Nanobody design against a beta-glucoside PTS component

The surface in question is a patch of loops, short helices and strands, with both nonpolar and charged side chains, on the beta-glucoside-specific PTS system IIABC component from Bacilli. Structures and outcomes alike are computed, with each effect taken from a comparison of modelled interfaces rather than a measurement.

Target sequence, possibly a single domain: MGGFIATYLFGIPKDAKEKADNYGKSVQMETIQPTLRVVTTPEFSSSTIASPLEGNVKELSTIEDEVFSSGMLGKGVAIEPDNGDVVSPVAGVVTTVFPTKHAIGLTSDDGVEILIHIGMDTVGLNGEAFESFVKQNDRVKKGDLLVRADLSKIKAAGLSIITPVVITNSDTYRKIIISHGGKISKGQEIITVKA

Starting nanobody: QVQLQESGGGLVQPGGSLRLSCAASGRISSGDYMSWFRQAPGKEREFVAVAKGGDGNTFYADSVQGRFTVSRDDAKNTVYLQMNSLKPEDTAVYYCAIVNLLILGSGDFYWGQGTQVTVSS

Structure prediction before any mutation:
């Protein structure tokens, strides 16, 4: 009778104690202060977005096109590109390749929805300035080539090369921070989203 | 093609309310964003509010947050703007606009003719 009870009390509690210590640290963090509830919800959803282009960052509000400059599609940046290689800003999935390949939609593994719209009014080029290296539902990593844009052809058509990069589900995040202005390299962090 | 008709504008005292409506003719899809812009005399047109397609997520300019409510009735192809606690600064021509994000391109932004809202003592 005693050995049976003692074995259960000491043998099992030692493993449960270590699990309880790990669980207890989580529970103690939950029971310590209201700050833990904030940490477990908004701050744990922080995500970073890399620049898909090399060039110069400008405020989205400075774009002449009201669709982007109004903020109705979400928050983001405008990039005036130095070259036409457009790379993935995130690890995730290509959700849309527009028929004329002037715009690409992605969803990151963290659920951030991103639209990259290469130039202004460039749908009117009927795909002639764009080569896609991806298709809908492809998985991508940060830095993977998505589209190659012929910037000289866009300019020769009299169109702006300014390229909005917007978070189309901005309304689901508590805060979106532009991490960089001015000169930017491909892959350099440019946007942080906090749920 | 989509044609838009706004209504419900008028003269109102500060602190008052108005409800604008915008009826769309033609085909509207769940992917369309139905939005409101406004233009005050001598100023550039500015964004006010948008109702996204589908589940009706909304987004507002900071200047109207908490006072204006946008909604849509897809069965009627209509977007509404409920404007409460109106201020003289809200005086403008209010425009309804529709854009389809999934086929975004030049000329996909359809505008109404506008309706005047005047907030004056």

Numbering runs sequentially along each chain. Every swap is in the binder, and each variant is compared with the parent, the best design so far.

The starting design has no reliable pose, so its contacts are unknown. The first variant changes valine 50 to tyrosine in CDR2 and phenylalanine 109 to leucine in CDR3. Predicted binding gets worse. The pose stays uncertain, leaving no contacts to explain why.

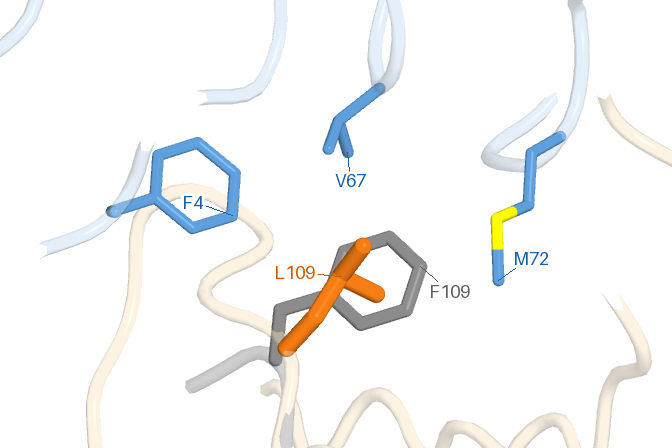
Phenylalanine 109 to leucine, overlaid near target Val67 and Met72, with old side chains gray, new ones orange and target residues blue. In every panel, a dashed line is a polar contact in that particular model; the discussion ignores those that don't recur across predictions.

Next come serine 35 to leucine in CDR1 and phenylalanine 59 to glutamine in CDR2. The modelled effect on engagement is a reduction. Again, no dependable pose emerges.

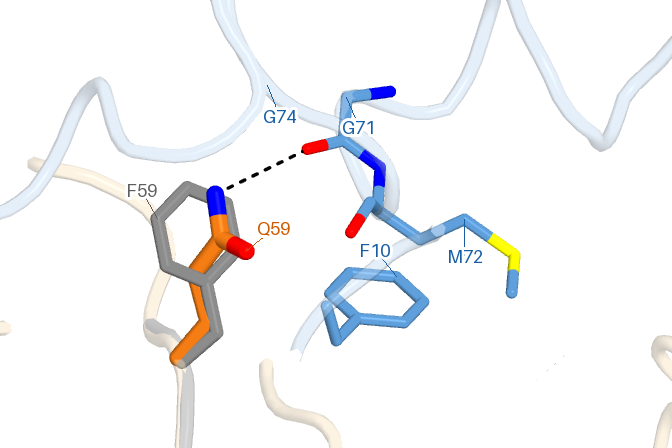
Phenylalanine 59 to glutamine, overlaid near target Phe10, Met72 and Gly74.

Two CDR3 swaps follow, valine 99 to proline and leucine 104 to proline. The predicted hold is weaker. Proline restricts the backbone, but without a settled pose that explanation is a guess.

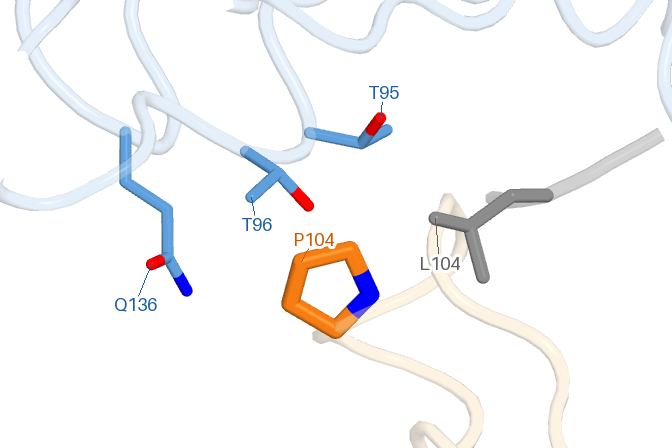
Leucine 104 to proline, overlaid near target Thr95, Thr96 and Gln136.

Still on the starting design, CDR2 takes asparagine 57 to arginine. In silico this looks like a large upgrade, and it becomes the parent. Arg57 forms a salt bridge with target Glu113. Its long, positive side chain probably supplies an anchor that settles the pose.

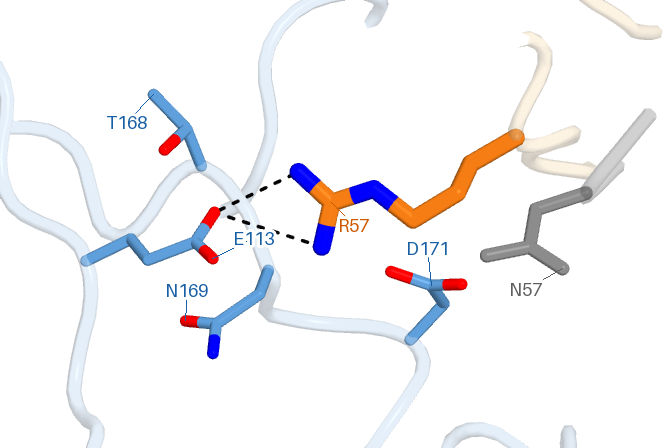
Asparagine 57 to arginine near target Glu113, Thr168 and Asp171.

CDR3 then takes leucine 101 to isoleucine, glycine 105 to serine and glycine 107 to serine. In the parent, Leu101 grazes target Phe98, Gly105 makes a backbone hydrogen bond with target Asp121, and Gly107 brushes target Asp65 and Asp121. Predicted binding gets better, and all three are kept. The pose shifts: Ser105 hydrogen-bonds to Asp121, and binder Ser106 gains a backbone bond to Asp65, while binder Leu104 loses one to target His117. Small polar residues may suit this acidic edge, though no swap is isolated.

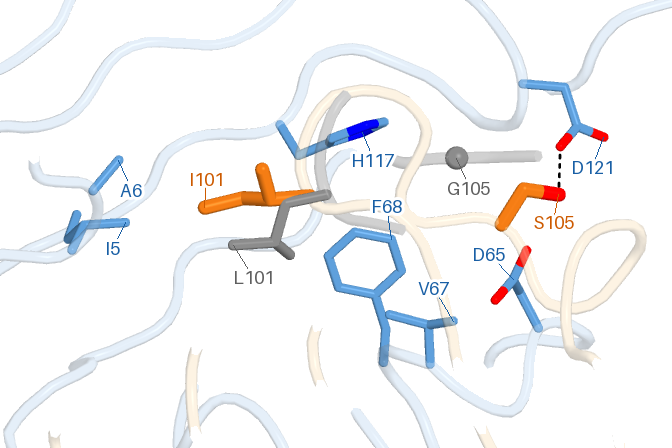
Glycine 105 to serine and leucine 101 to isoleucine near target Asp65, His117 and Asp121.

The next variant combines glycine 31 to aspartate in CDR1, leucine 102 to tyrosine and isoleucine 103 to histidine. Gly31 has no steady contact, Leu102 skims target Phe98, Pro99, His102 and Val123, and Ile103 rests on Val123. Computed engagement improves, making this the parent. Asp31 makes no steady contact, Tyr102 touches only lightly, and His103 stays on Val123. The shifted pose loses some packing elsewhere, so the contacts do not explain the gain.

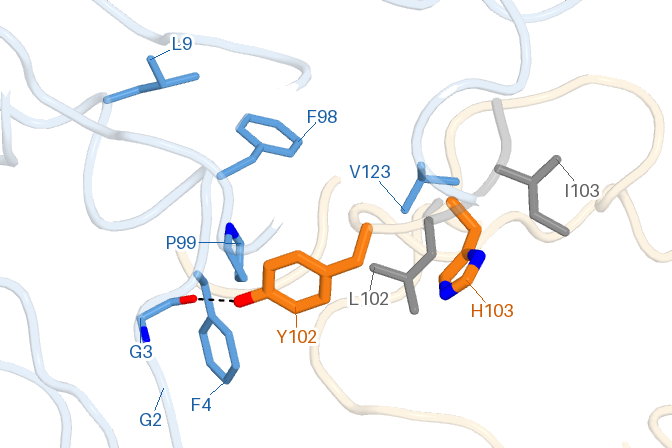
Leucine 102 to tyrosine and isoleucine 103 to histidine near target Phe98, Pro99 and Val123.

Arginine 57 to asparagine and tyrosine 102 to leucine revert a residue paired with target Glu113 and one grazing target His102 and Val123. The modelled hold is much weaker. Asn57 has no steady partner, while Leu102 keeps light contacts. The missing salt bridge is the likelier cause.

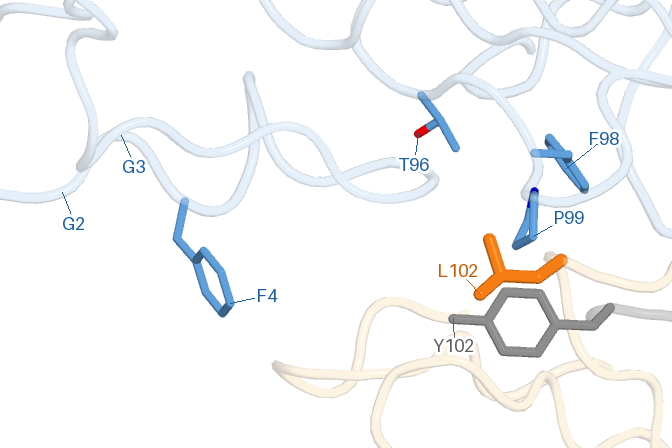
Tyrosine 102 to leucine near target Thr96, Phe98 and Pro99.

Another variant carries tyrosine 33 to leucine and serine 35 to threonine in CDR1, plus serine 106 to arginine. Tyr33 lies against target Leu73, Ser35 grazes target Met72, and Ser106 contacts target Asp65 and Glu66. The prediction is a downgrade. Leu33 and Thr35 pack on Met72, and Arg106 bonds to the backbone of target Glu64. However, the pose shifts and both position 106 and binder Trp111 lose their packing on Glu66, which may outweigh the additions.

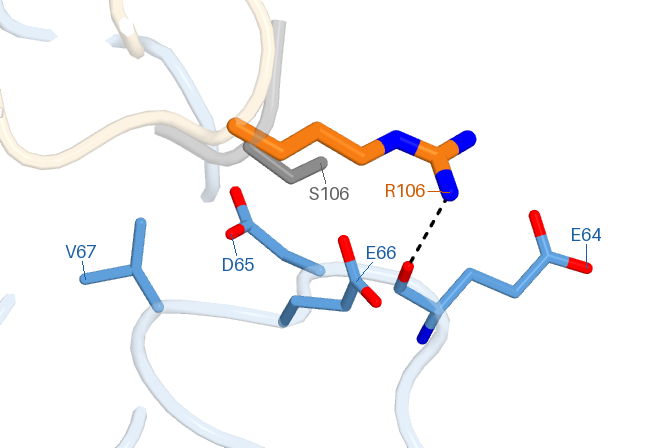
Serine 106 to arginine near target Glu64, Asp65 and Glu66.

Valine 99 to isoleucine and histidine 103 to arginine alter a light contact with target Val67 and Met72 and a firmer one with target Val123. Binding is predicted to get better, and both swaps carry forward. The new residues keep the same partners, but the pose shifts so that binder Tyr102 and Leu104 pack on target Phe98, and Ser105 on target Asp121. The benefit plausibly comes from reseating the loop.

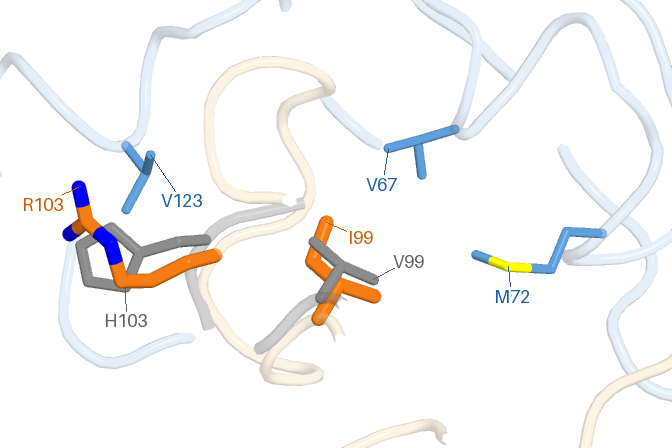
Histidine 103 to arginine and valine 99 to isoleucine near target Val67, Met72 and Val123.

Next are arginine 57 to phenylalanine, isoleucine 101 to tryptophan and leucine 104 to threonine. In this parent, Arg57 pairs with target Glu113 and rests on target Ile12. Ile101 grazes target Phe98, and Leu104 packs on target Val67 and Phe98, with its backbone again bonded to target His117. Predicted engagement falls sharply. No reliable pose remains, perhaps because a charge pair and a nonpolar contact are disturbed together.

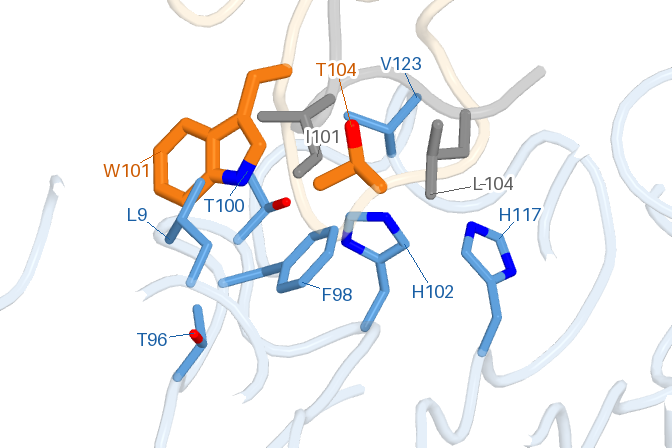
Leucine 104 to threonine and isoleucine 101 to tryptophan, overlaid near target Phe98 and His117.

Arginine 57 to asparagine, on its own, replaces the partner of target Glu113 and Ile12. The computed hold is far weaker. Asn57 makes no steady contact, and binder Ser106 loses packing on target Asp65. This isolates position 57, where a short, neutral amide apparently cannot replace arginine's reach and charge.

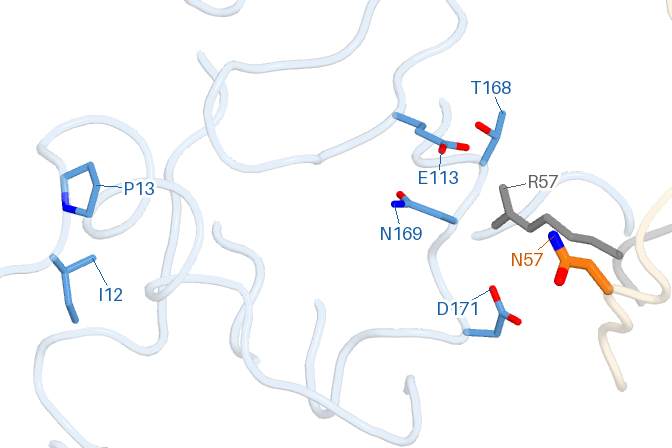
Arginine 57 to asparagine near target Ile12 and Glu113.

Tyrosine 102 to glycine removes a ring lying on target Phe98 and Pro99. This models as a large downgrade. Gly102 only brushes the target, and despite gains elsewhere, its neighbors Arg103 and Ser105 lose packing on target Val123 and Asp121. The ring probably both covers nonpolar surface and steadies the loop.

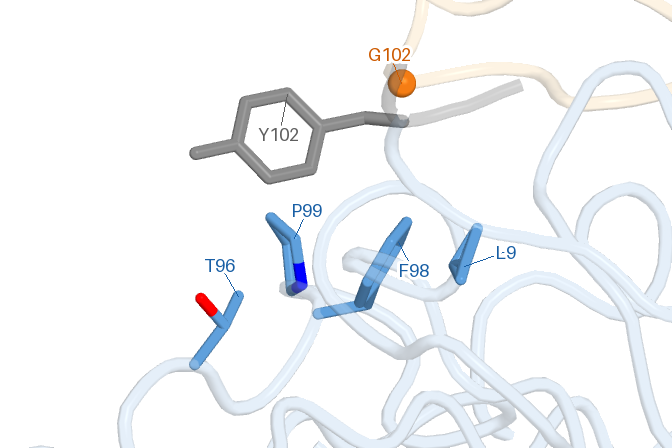
Tyrosine 102 to glycine near target Phe98 and Pro99.

Isoleucine 99 to tyrosine, isoleucine 101 to tryptophan and arginine 103 to isoleucine come together. The two isoleucines lightly touch target Val67, Met72 and Phe98, while Arg103 rests on target Val123. Predicted binding gets much worse. Tyr99 packs on Val67 and Met72, and Trp101 on target Leu73, Phe98 and Leu115. Yet Ile103 only grazes Val123, and binder residues 102, 105 and 106 each lose packing. The added bulk may displace the rest of CDR3.

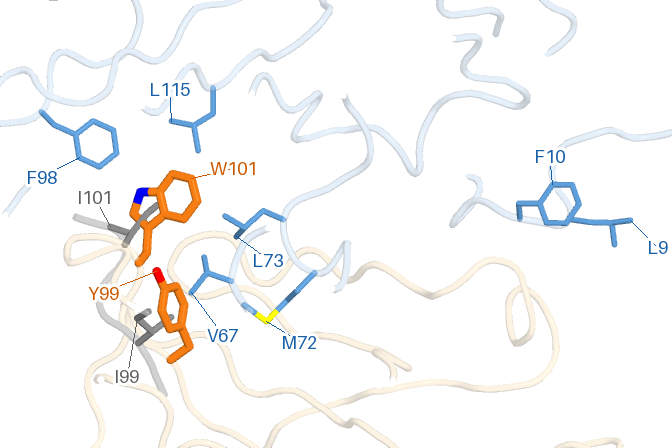
Isoleucine 101 to tryptophan and isoleucine 99 to tyrosine near target Met72, Phe98 and Leu115.

Arginine 57 to glutamine, leucine 104 to isoleucine and serine 105 to asparagine change the residues facing target Glu113, Phe98 and Asp121, respectively. Modelled engagement is greatly reduced. The pose becomes uncertain. Losing the positive charge could account for much of this, though the CDR3 swaps may contribute.

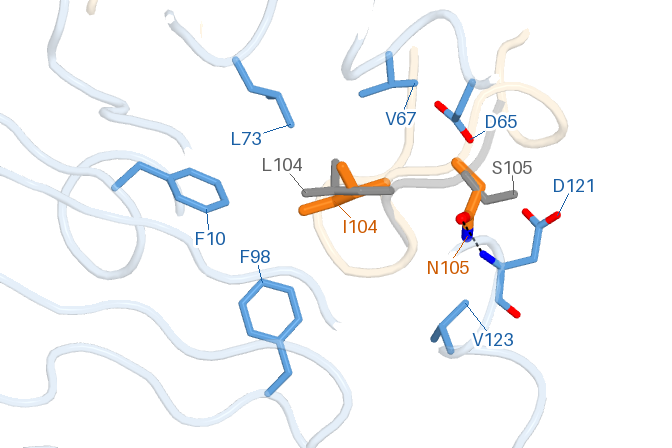
Leucine 104 to isoleucine and serine 105 to asparagine near target Val67, Phe98 and Asp121.

Aspartate 55 to asparagine in CDR2 joins arginine 57 to histidine and tyrosine 102 to histidine. Asp55 has no steady contact, Arg57 pairs with target Glu113, and Tyr102 covers target Phe98 and Pro99. The predicted hold is weaker. His57 merely grazes target Asp171, binder His102 skims Phe98, and binder Leu104 loses its packing there. Histidine, smaller and mostly neutral, seems a poor substitute in either role.

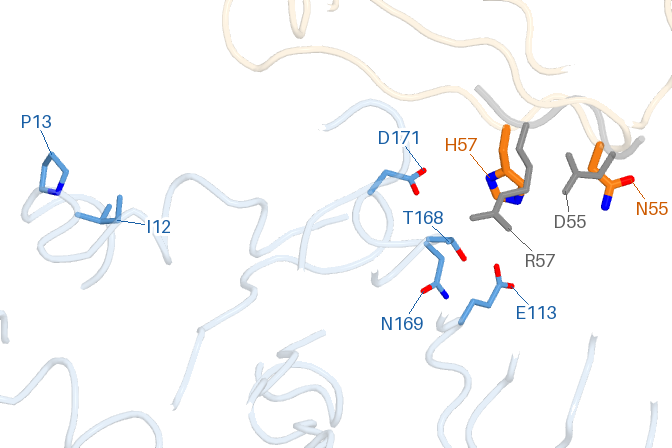
Arginine 57 to histidine and aspartate 55 to asparagine near target Glu113 and Asp171.

Arginine 103 to phenylalanine and leucine 104 to histidine replace residues sitting on target Val123 and on target Val67 and Phe98. The computed result is a large downgrade. The binder adopts a different pose, with Phe103 on Phe98 and Val123, and His104 hydrogen-bonded to target Asp65 instead of His117. A polar ring may fit poorly where leucine sat.

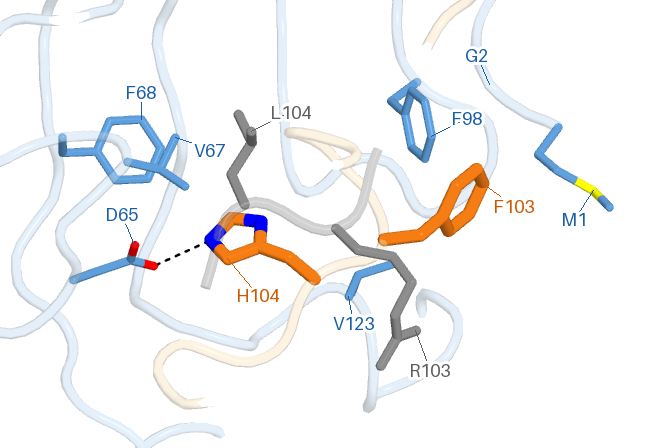
Leucine 104 to histidine and arginine 103 to phenylalanine, overlaid near target Asp65, Val67 and Phe98.

Isoleucine 101 to glutamine, arginine 103 to tyrosine and serine 105 to valine alter a light touch on target Phe98, packing on target Val123 and a hydrogen bond to target Asp121. Predicted binding gets worse. All three keep their partners, but Val105 has no hydroxyl and the bond disappears. That loss may matter, along with reduced packing by binder Tyr102 and Ser106.

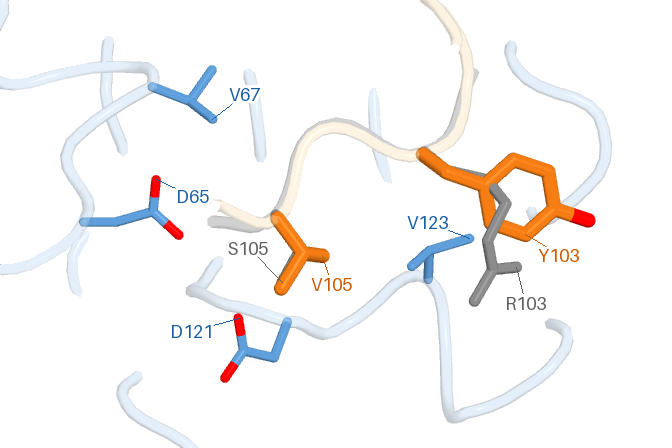
Serine 105 to valine and arginine 103 to tyrosine near target Asp121 and Val123.

The best design overall carries Asp31, Arg57, Ile99, Ile101, Tyr102, Arg103, Ser105 and Ser107. It has a confidently modelled interface and is predicted to bind far better than the start.

Final sequence: QVQLQESGGGLVQPGGSLRLSCAASGRISSDDYMSWFRQAPGKEREFVAVAKGGDGRTFYADSVQGRFTVSRDDAKNTVYLQMNSLKPEDTAVYYCAIINIYRLSSSDFYWGQGTQVTVSS

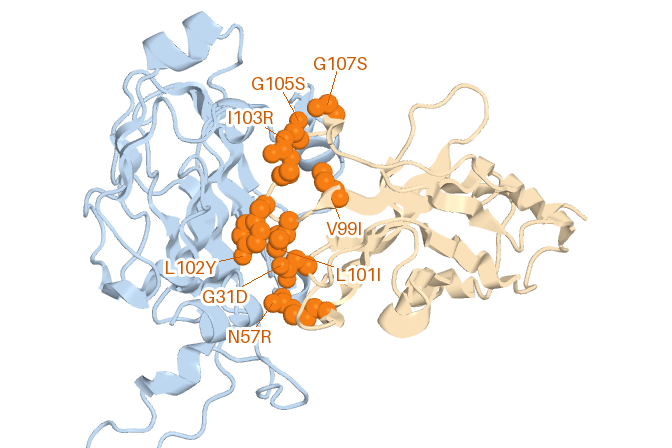
The final complex, target pale blue and binder pale orange, with side chains that differ from the start as orange spheres.

The predictions favor a long, positive side chain at binder position 57, facing target Glu113, and a ring such as tyrosine at 102, on target Phe98 and Pro99. Single swaps support both. Combined swaps more tentatively favor leucine at 104 between target Val67 and Phe98, a small hydrogen-bonding residue at 105 for target Asp121, and arginine at 103 on target Val123.

Unchanged residues complete the modelled interface. Binder Phe37, Phe47, Val50, Phe59 and Phe109 surround target Met72 with nonpolar side chains, while framework Arg45 forms a salt bridge with target Glu66. The predictions argue against losing the charge at 57, putting glycine at 102 and, less certainly, replacing Leu104 or crowding 99 and 101 with large rings.